Side-chain swaps in an antibody against ribosomal protein uL22

The target was uL22, a protein of the large ribosomal subunit, from Syntrophus aciditrophicus. Its site spanned two helical stretches, a loop and nearby strand residues. The binder was an antibody Fv made of VH and VL chains. Every structure and binding outcome here was computed rather than measured.

Target sequence: MEAKATAKYIRISPQKARLVVDLIRGKKVDDAREILNYSRKRSGQIVGKVLKSAFANAVQNPNIDEKILFVKEIFVDQGPSMKRWRARAQGRAASIKKRMSHITVILDEK

Starting design: VH: EVQLVESGGGLVQPGGSLRLSCAASEITISNYLMRWVRQAPGKGLEWVSDISLRGHTYYADSVKGRFSISRDNSKNTMYLQMSDLRAEDTAVYYCAREPRRRGNGKGVWGQGTTVTVSS VL: DIQMTQSPASLSASVGDRVTISCQASQDVIWRLNWYQHKPGRAPKLLIFDADNLQTGVPSRFSGSGSGTHFTLTISSLQPEDIATYYCLQLFGYTSTFGGGTKVEIK

Computed backbone of the complex, before any changes:
């Protein structure tokens, strides 16, 4: 049985999150953890927390062998965008778009 | 009440072999992670080997290539085949069943069996 | 390999004292850490599994806490029968590693 965790409304762009997510797709959990620890990026810490949550959900099932868990699926969905306005010297406002992400990790036995 | 019993320990020459057994009674070992742990005289506990729920085996570097863990679910018994024994393998060997988070599956230890490697 | 540093190596305390023992992992082990009590001549005994889960039948004066790389075992009110050596074991990943042990004595 698969185990899943999703983090929603994360203040990181989907493009930035996908760079990290793609590094661990298909990896065993122990290997994914090492990759994320070496990233030293905020996005790696965020994805690492989602991975920990999925792992915690998986091991609640007593029939799962935690030693062979791997990242079966991992993906980033675009969340809501926030528009911010900044004044310009010419009296005109310019918009700034702040993107959010939803990150999903699905684990299974390999 | 004794639920795991190790046997097969004894005195052996360097380079020799022994097979340890861990027989379970009134508890099962199927679908549990099972573990061998040893304690050399005057030392702390040292992890030796695991066999996982799906039968994957894992070994400490100090014993890899020389020891082999296995499980026979029909006999409710776990084994540790030891080969190329060395003086530093002298220890009390314990078997243990890892607990489960759900249900009544407690962590359990045997009383140990002594292996002495000496010429 | 993940190394476990356990401290202190030994301690003495009076009956009724609060005792705290710590383990530090060289890498993130999430919460995959067990605590054991071992008295010479006897089988080791599981006290706490997965950082903070008290095994059934273990007195409630024992508790565990921590995650990641730093973990503690606490005995809220030390009793004479708690004289033993205590070990942590990390069990995340392919190999497992015991801490060096903490010998607890009564003054």
């Amino acid at each position: 049985m698969e185990a899943k965790a999703t983090a929603k409304y994360i203040r990181i762009s989907p493009q930035k999150a996908r760079l990290v997510v793609d590094l661990i797709r298909g990896k065993k959990v122990d290997d994914a953890r090492e990759i994320l620890n070496y990233s030293r990026k905020r996005s790696g810490q965020i994805v690492g927390k989602v991975l920990k949550s999925a792992f915690a959900n998986a091991v609640q099932n007593p029939n799962i062998d935690e030693k062979i868990l791997f990242v079966k699926e991992i993906f980033v969905d675009q969340g809501p965008s926030m528009k911010r306005w900044r004044a310009r010297a010419q009296g005109r406002a310019a918009s700034i778009k702040k993107r959010m992400s939803h990150i999903t990790v699905i684990l299974d036995e390999k | 009440e004794v639920q795991l019993v190790e046997s097969g320990g004894g005195l052996v020459q360097p380079g020799g072999s022994l097979r340890l057994s861990c027989a379970a009674s009134e508890i099962t070992i199927s679908n549990y992670l099972m573990r061998w742990v040893r304690q050399a005289p005057g030392k702390g506990l040292e992890w030796v080997s695991d066999i996982s729920l799906r039968g994957h085996t894992y070994y400490a570097d100090s014993v890899k290539g020389r020891f082999s863990i296995s499980r026979d679910n029909s006999k409710n018994t776990m084994y540790l085949q030891m080969s190329d024994l060395r003086a530093e393998d002298t220890a009390v060997y314990y078997c243990a069943r890892e607990p489960r988070r759900r249900g009544n599956g407690k962590g359990v230890w045997g009383q140990g069996t002594t292996v002495t490697v000496s010429s | 390999d993940i190394q476990m540093t356990q401290s202190p190596a030994s301690l003495s305390a009076s009956v009724g004292d609060r005792v705290t023992i710590s383990c530090q992992a060289s890498q993130d082990v999430i919460w995959r850490l067990n605590w054991y009590q071992h008295k010479p001549g006897r089988a080791p005994k599981l006290l706490i599994f997965d950082a903070d889960n008290l095994q059934t039948g273990v007195p409630s004066r024992f508790s565990g806490s921590g995650s990641g790389t730093h973990f503690t075992l606490t005995i809220s009110s030390l009793q004479p029968e708690d004289i033993a050596t205590y070990y942590c074991l990390q069990l995340f990943g392919y190999t497992s590693t015991f801490g060096g042990g903490t010998k607890v004595e009564i003054k």

Numbering runs sequentially along each chain. Binder residues carry a VH or VL label, and all others belong to the target. Each round was built on and compared with the parent sequence, the best design up to that point.

In round 1, VL Arg32Trp likely lost on binding by a wide margin. The CDR-L1 arginine had rested against Phe55 and formed a salt bridge with Glu66. The variant had no reliable pose, but a bulky, neutral ring could not have replaced that charge pairing.

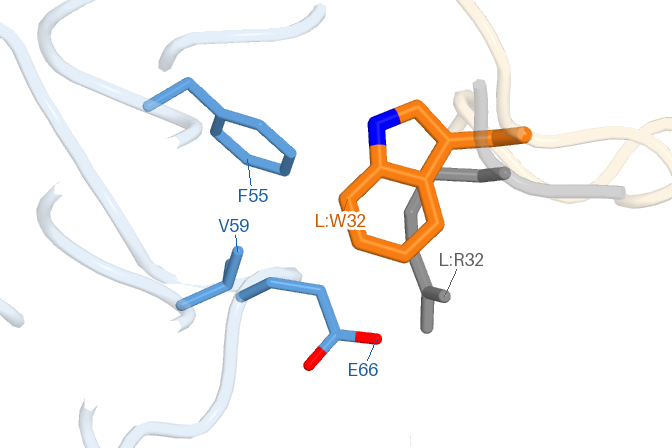
VL Arg32Trp near Phe55, Val59 and Glu66, with the old side chain gray, the new one orange and target residues blue. Throughout, dashed lines are the polar contacts of just the one model drawn; a bond that most other predictions lack is treated as absent in the text.

In round 2, VH Arg54Ala/His56Tyr/Arg100Val with VL Ile30Met was predicted to bind worse. VH Arg54 had paired with Glu109, VH His56 had touched Ile68, VH Arg100 had hydrogen-bonded to Pro62 and Asn63, and VL Ile30 had met Lys52. With no dependable pose, no single swap could be blamed.

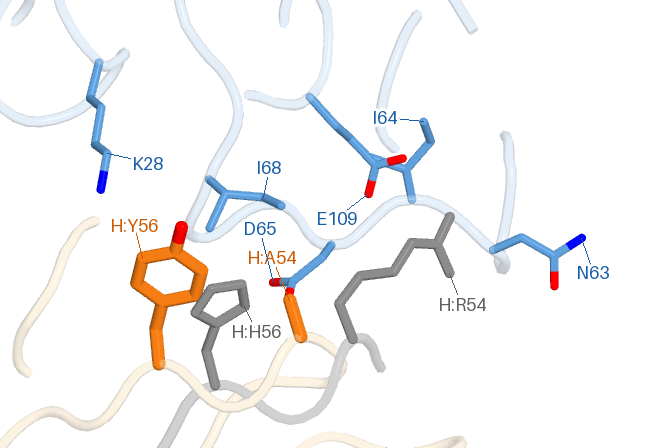
VH Arg54Ala/His56Tyr near Asn63, Asp65, Ile68 and Glu109.

With VH Leu53Tyr/Arg100Asn and VL Phe92Tyr/Tyr94Trp, in round 3, binding was probably badly compromised. VH Leu53 had lain against Asn63 and Asp65, VL Phe92 against Val29, Arg33 and Phe55, and VL Tyr94 against Lys28. Larger side chains may have crowded these places, though the placement was too uncertain to tell.

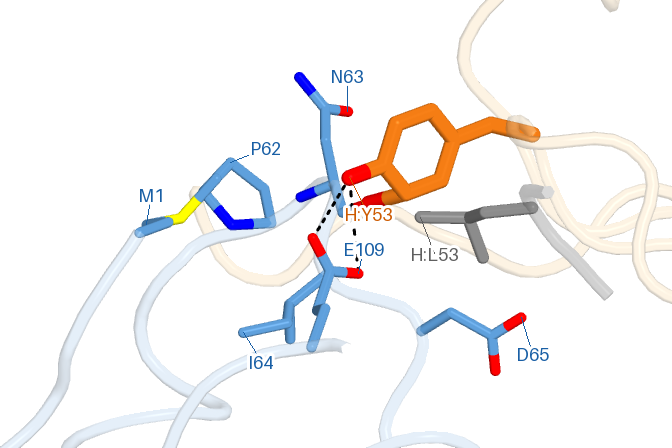
VH Leu53Tyr near Pro62, Asn63 and Asp65.

The round 4 variant, VH Tyr58Ser, was a stronger predicted binder and became the parent sequence. The CDR-H2 tyrosine had leaned on Lys67. Serine made no lasting contact, VH His56 reached Lys67 instead, and some packing elsewhere disappeared. The contacts did not explain the gain.

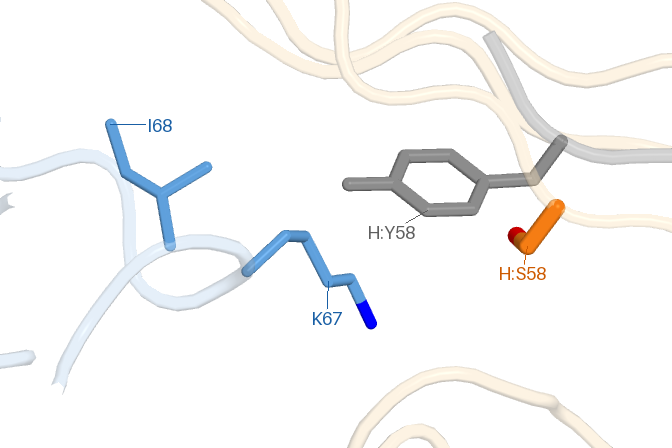
VH Tyr58Ser near Lys67 and Ile68.

In round 5, VL Ile30Trp raised modelled affinity greatly and was carried forward. Isoleucine had touched Lys52 and Phe55, while tryptophan also reached Arg33 and Leu51. Its broad ring plausibly covered more nonpolar surface across the helices, including the hydrocarbon stems of arginine and lysine. The gain came despite the loss of a salt bridge from VL Asp28 to Lys52.

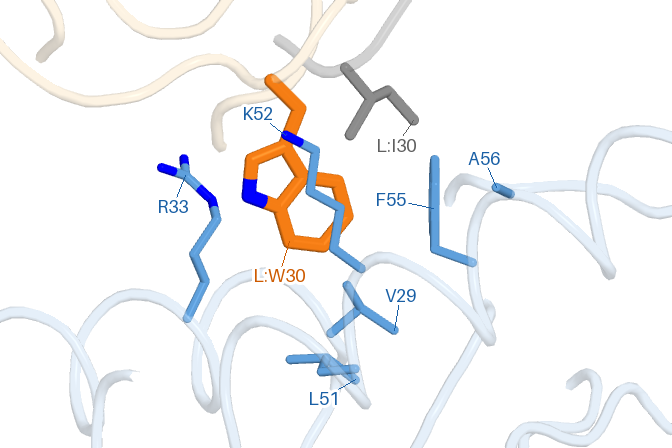
VL Ile30Trp near Arg33, Leu51, Lys52 and Phe55.

In round 6, VH Arg54Ser with VL Trp30Val/Arg32Phe/Tyr94Leu made for a far worse predicted binder. The swaps removed the large helix-facing ring, the arginines paired with Glu109 and Glu66, and the tyrosine bonded to Asp31. Any of these could have mattered, and no trustworthy pose emerged.

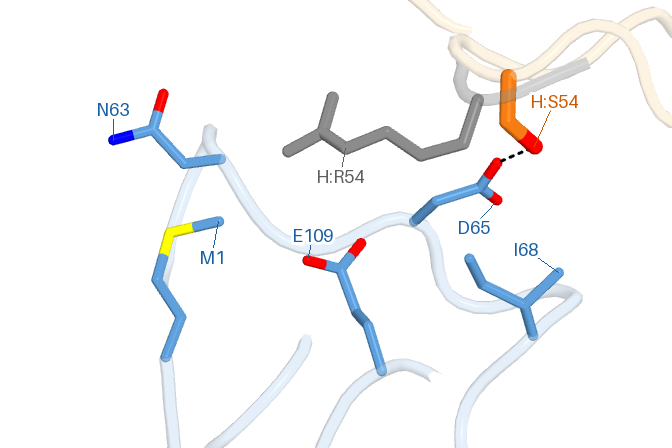
VH Arg54Ser near Asn63, Asp65, Ile68 and Glu109.

In round 7, VH Arg100Asn likely tied with the parent sequence, which stayed. The CDR-H3 arginine had packed against Pro62 and bonded to its backbone, whereas asparagine only grazed it. That contact seemed dispensable, so this swap alone probably did not explain round 3.

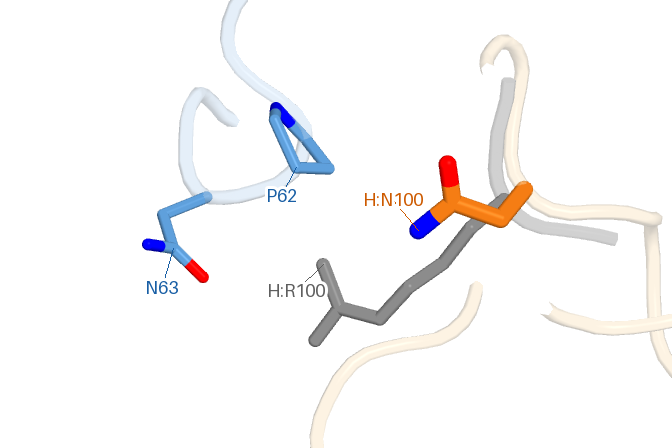
VH Arg100Asn near Pro62 and Asn63.

In round 8, VH Ser52Asn/Leu53Val/Arg102Asn with VL Trp30Phe was predicted to bind much worse. VH Asn52 kept the hydrogen bond to Asp65, but VH Val53 lost its hold on that residue and VH Asn102 let go of Gln60. VL Phe30 fell short of Leu51. Both loop and helix contacts thinned, though their shares could not be separated.

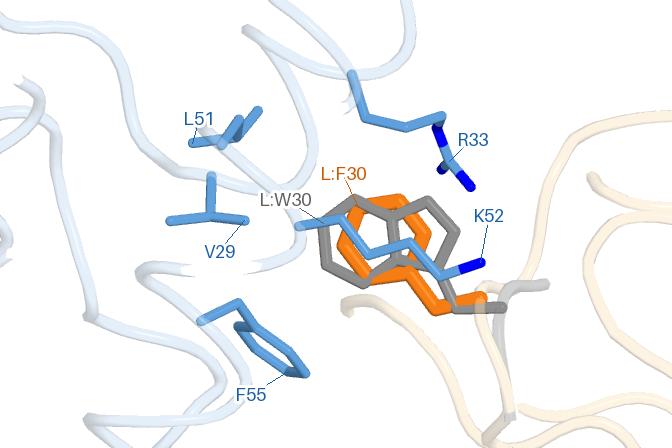
VL Trp30Phe near Arg33, Leu51, Lys52 and Phe55.

With VH Arg102Gly, in round 9, binding was probably untouched, and the swap was not kept. Glycine gave up the arginine's hydrogen bond and packing with Gln60. Such polar contacts often earn little, because water can satisfy the same groups.

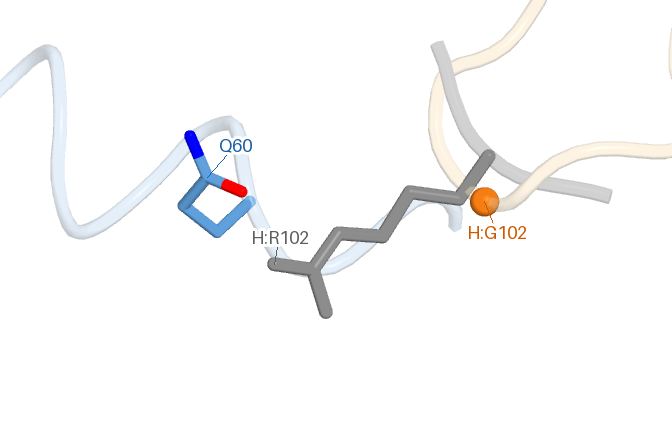
VH Arg102Gly near Gln60.

The round 10 variant, VL Tyr94Asn, was an equivalent predicted binder and was set aside. The CDR-L3 tyrosine had lain on Asp30 and Asp31 and hydrogen-bonded to the latter. Asparagine bonded to Asp30 instead, apparently an even trade that needed no ring.

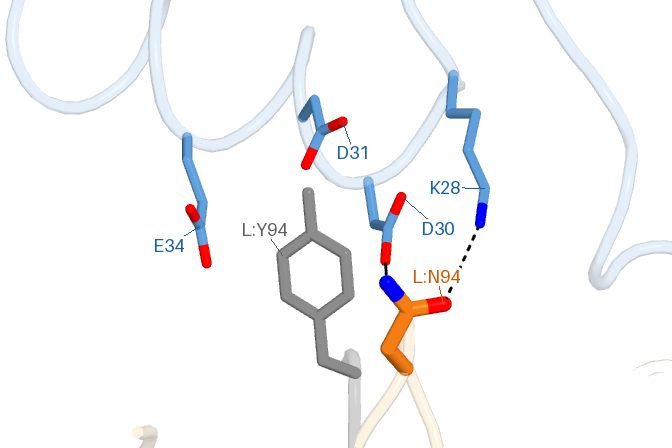
VL Tyr94Asn near Asp30 and Asp31.

In round 11, VH Leu53His/Ser58Phe with VL Trp31Phe/Gly93Met raised modelled affinity and became the parent sequence. VH His53 bonded to the backbone of Pro62 and Ile64, which a leucine side chain cannot do. VH Phe58 packed against Lys67 and Ile68, so round 4 had not ruled out a ring there. VL Phe31 kept Phe55 and Ala56 while trading Lys52 for Val59. Where glycine had hardly made contact, VL Met93 reached Val29, Asp30, Phe55, Lys67 and Ile68. Added packing and backbone bonds plausibly helped, but the credit belonged to the set.

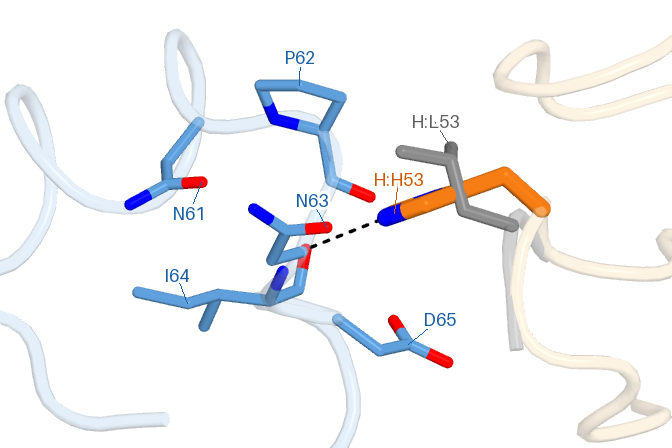
VH Leu53His near Pro62, Ile64 and Asp65, with the old binder laid onto the new pose.

In round 12, VH His56Thr with VL Gln27Asp/Arg32His/Phe92Asp made for a much worse predicted binder. VH His56 had bonded to Asp65, VL Gln27 to Arg33, and VL Arg32 to Glu66. VL Phe92 had covered Asp30, Arg33 and Phe55, where an aspartate might be repelled by Asp30 and pack poorly. Without a reliable pose, the cause stayed open.

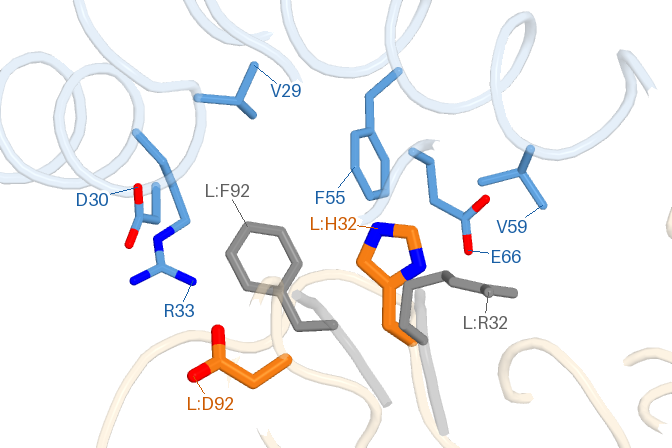
VL Arg32His/Phe92Asp near Asp30, Arg33, Phe55 and Glu66, with the variant laid onto the earlier design's pose.

In round 13, VL Ser96Arg likely lost heavily on binding. Serine had only brushed Lys67, whereas arginine brought a positive charge close to it. Repulsion was a plausible cause, and VH His53 also lost its backbone bonds to Pro62 and Ile64, gaining one to Asn63.

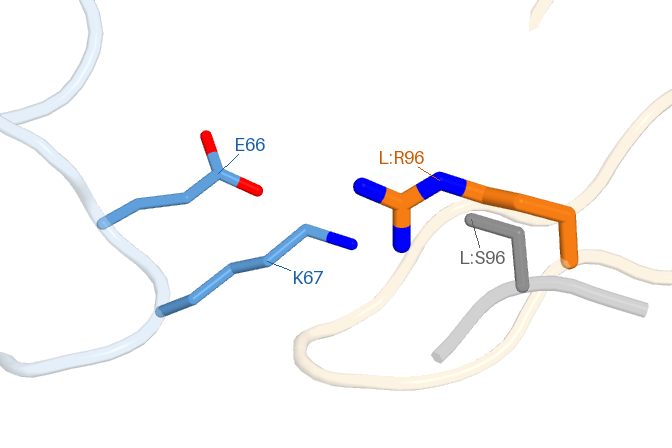
VL Ser96Arg near Glu66 and Lys67.

In round 14, VL Trp30Gln was predicted to bind far worse. Glutamine hydrogen-bonded to Arg33 and the Lys52 backbone but abandoned Val29, Leu51 and Phe55. VL Gln27 and VL Asp28 also lost bonds to Arg33. The new polar bonds apparently could not replace broad nonpolar coverage.

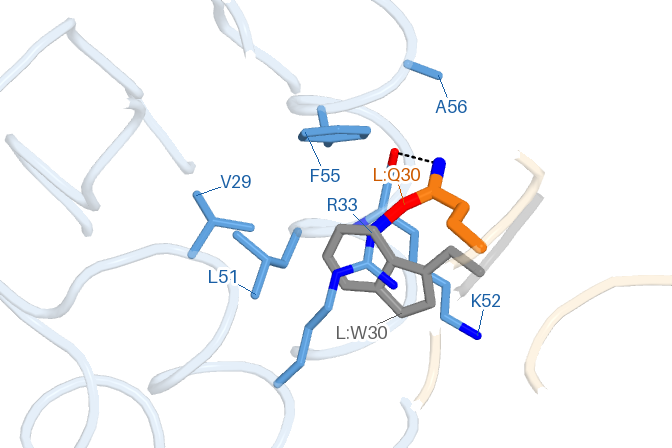
VL Trp30Gln near Val29, Arg33, Leu51, Lys52 and Phe55.

With VH Asn31Tyr, in round 15, binding was probably unaffected, and the parent sequence stayed. Neither side chain at this CDR-H1 position held on to the target, so the added ring seemed to have nothing to grip.

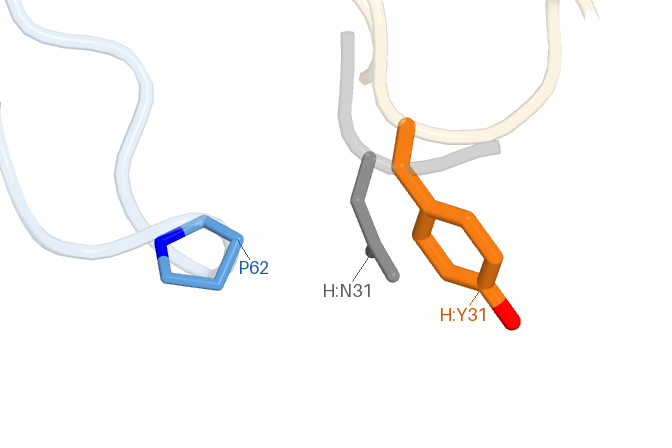
VH Asn31Tyr with target Pro62.

The round 16 variant, VH Phe58Glu with VL Asp28Glu/Val29Leu/Tyr94Ser, was a weaker predicted binder. VH Glu58 touched Lys67 without a salt bridge and lost Ile68. VL Glu28 lost the bond to Asn37, and VL Leu29 made no steady contact. VL Ser94 gained bonds to Asp30 and Lys67, but VH His53 slipped off Pro62 and Ile64. No individual swap could be held responsible.

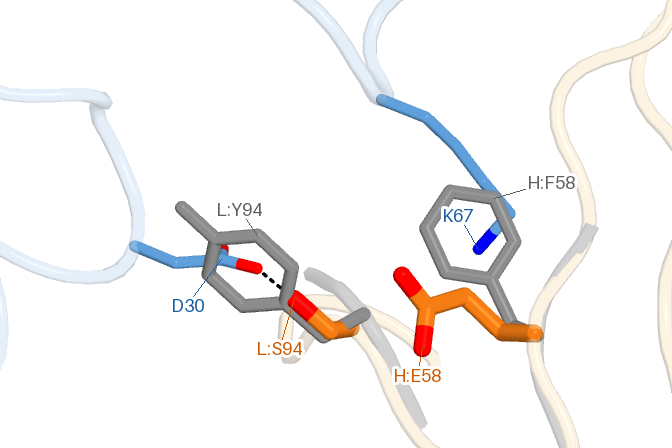
VH Phe58Glu and VL Tyr94Ser near Lys67 and Asp30, with the old binder laid onto the new pose.

In round 17, VL Leu91Arg lowered modelled affinity. The leucine's backbone had bonded to Lys67, while arginine formed a salt bridge with Glu66 instead. VH His53 and VH Arg54 also lost contacts with Ile64. The new charge pair, to a residue VL Arg32 had already engaged, seemingly did not repay the disturbance.

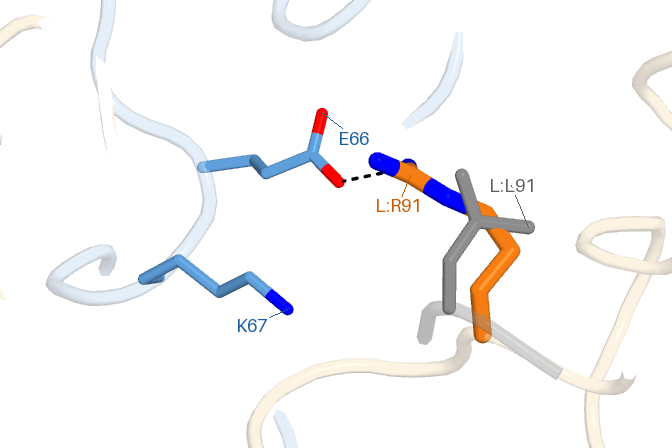
VL Leu91Arg near Glu66 and Lys67.

In round 18, VL Trp30Val/Phe31Trp/Arg32Phe/Met93Gly made for a far worse predicted binder. These swaps shrank two side chains that had packed widely around Phe55, enlarged the ring on Ala56 and Val59, and removed the charge paired with Glu66. No dependable pose was found, and their effects could not be separated.

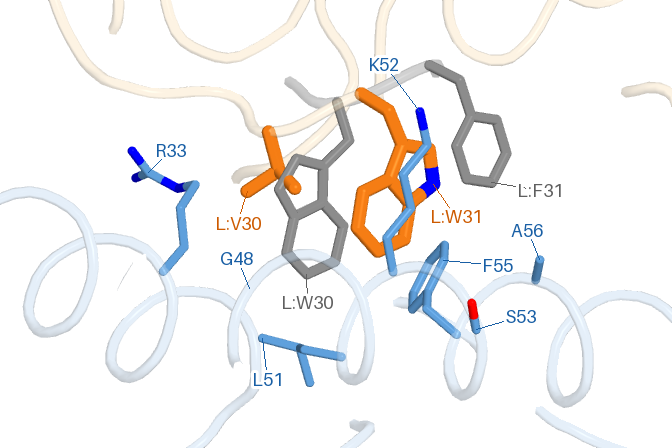
VL Trp30Val/Phe31Trp near Arg33, Leu51, Lys52, Phe55 and Ala56.

The best design overall came from round 11. Relative to the start it carried VH Leu53His/Tyr58Phe and VL Ile30Trp/Trp31Phe/Gly93Met, and it was predicted to bind far better, with a confidently modelled interface.

Final design: VH: EVQLVESGGGLVQPGGSLRLSCAASEITISNYLMRWVRQAPGKGLEWVSDISHRGHTFYADSVKGRFSISRDNSKNTMYLQMSDLRAEDTAVYYCAREPRRRGNGKGVWGQGTTVTVSS VL: DIQMTQSPASLSASVGDRVTISCQASQDVWFRLNWYQHKPGRAPKLLIFDADNLQTGVPSRFSGSGSGTHFTLTISSLQPEDIATYYCLQLFMYTSTFGGGTKVEIK

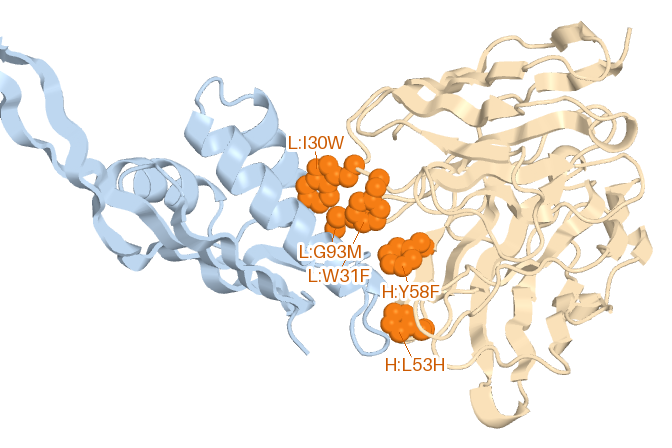
The whole final complex, with the target pale blue, the binder pale orange and side chains that differ from the start as orange spheres.

The predictions favored broad nonpolar coverage around Phe55, most clearly by tryptophan at VL 30, which also reached Val29, Arg33, Leu51 and Lys52. VL Phe31, VL Phe92 and VL Met93 completed that surface, though none was tested alone. They also favored arginine at VL 32, opposite Glu66. Along the target's loop, the best model used hydrogen-bonding side chains at VH 52, 53 and 56 for Asp65 and the nearby backbone, arginine at VH 54 for Glu109, and phenylalanine at VH 58 for Lys67 and Ile68, all with support only from contacts and combined swaps.

VH 31, VH 100, VH 102 and VL 94 tolerated the single swaps tried. The predictions argued against a smaller or polar residue at VL 30, losing the charge at VL 32, and adding arginine at VL 91 or VL 96, close to Lys67.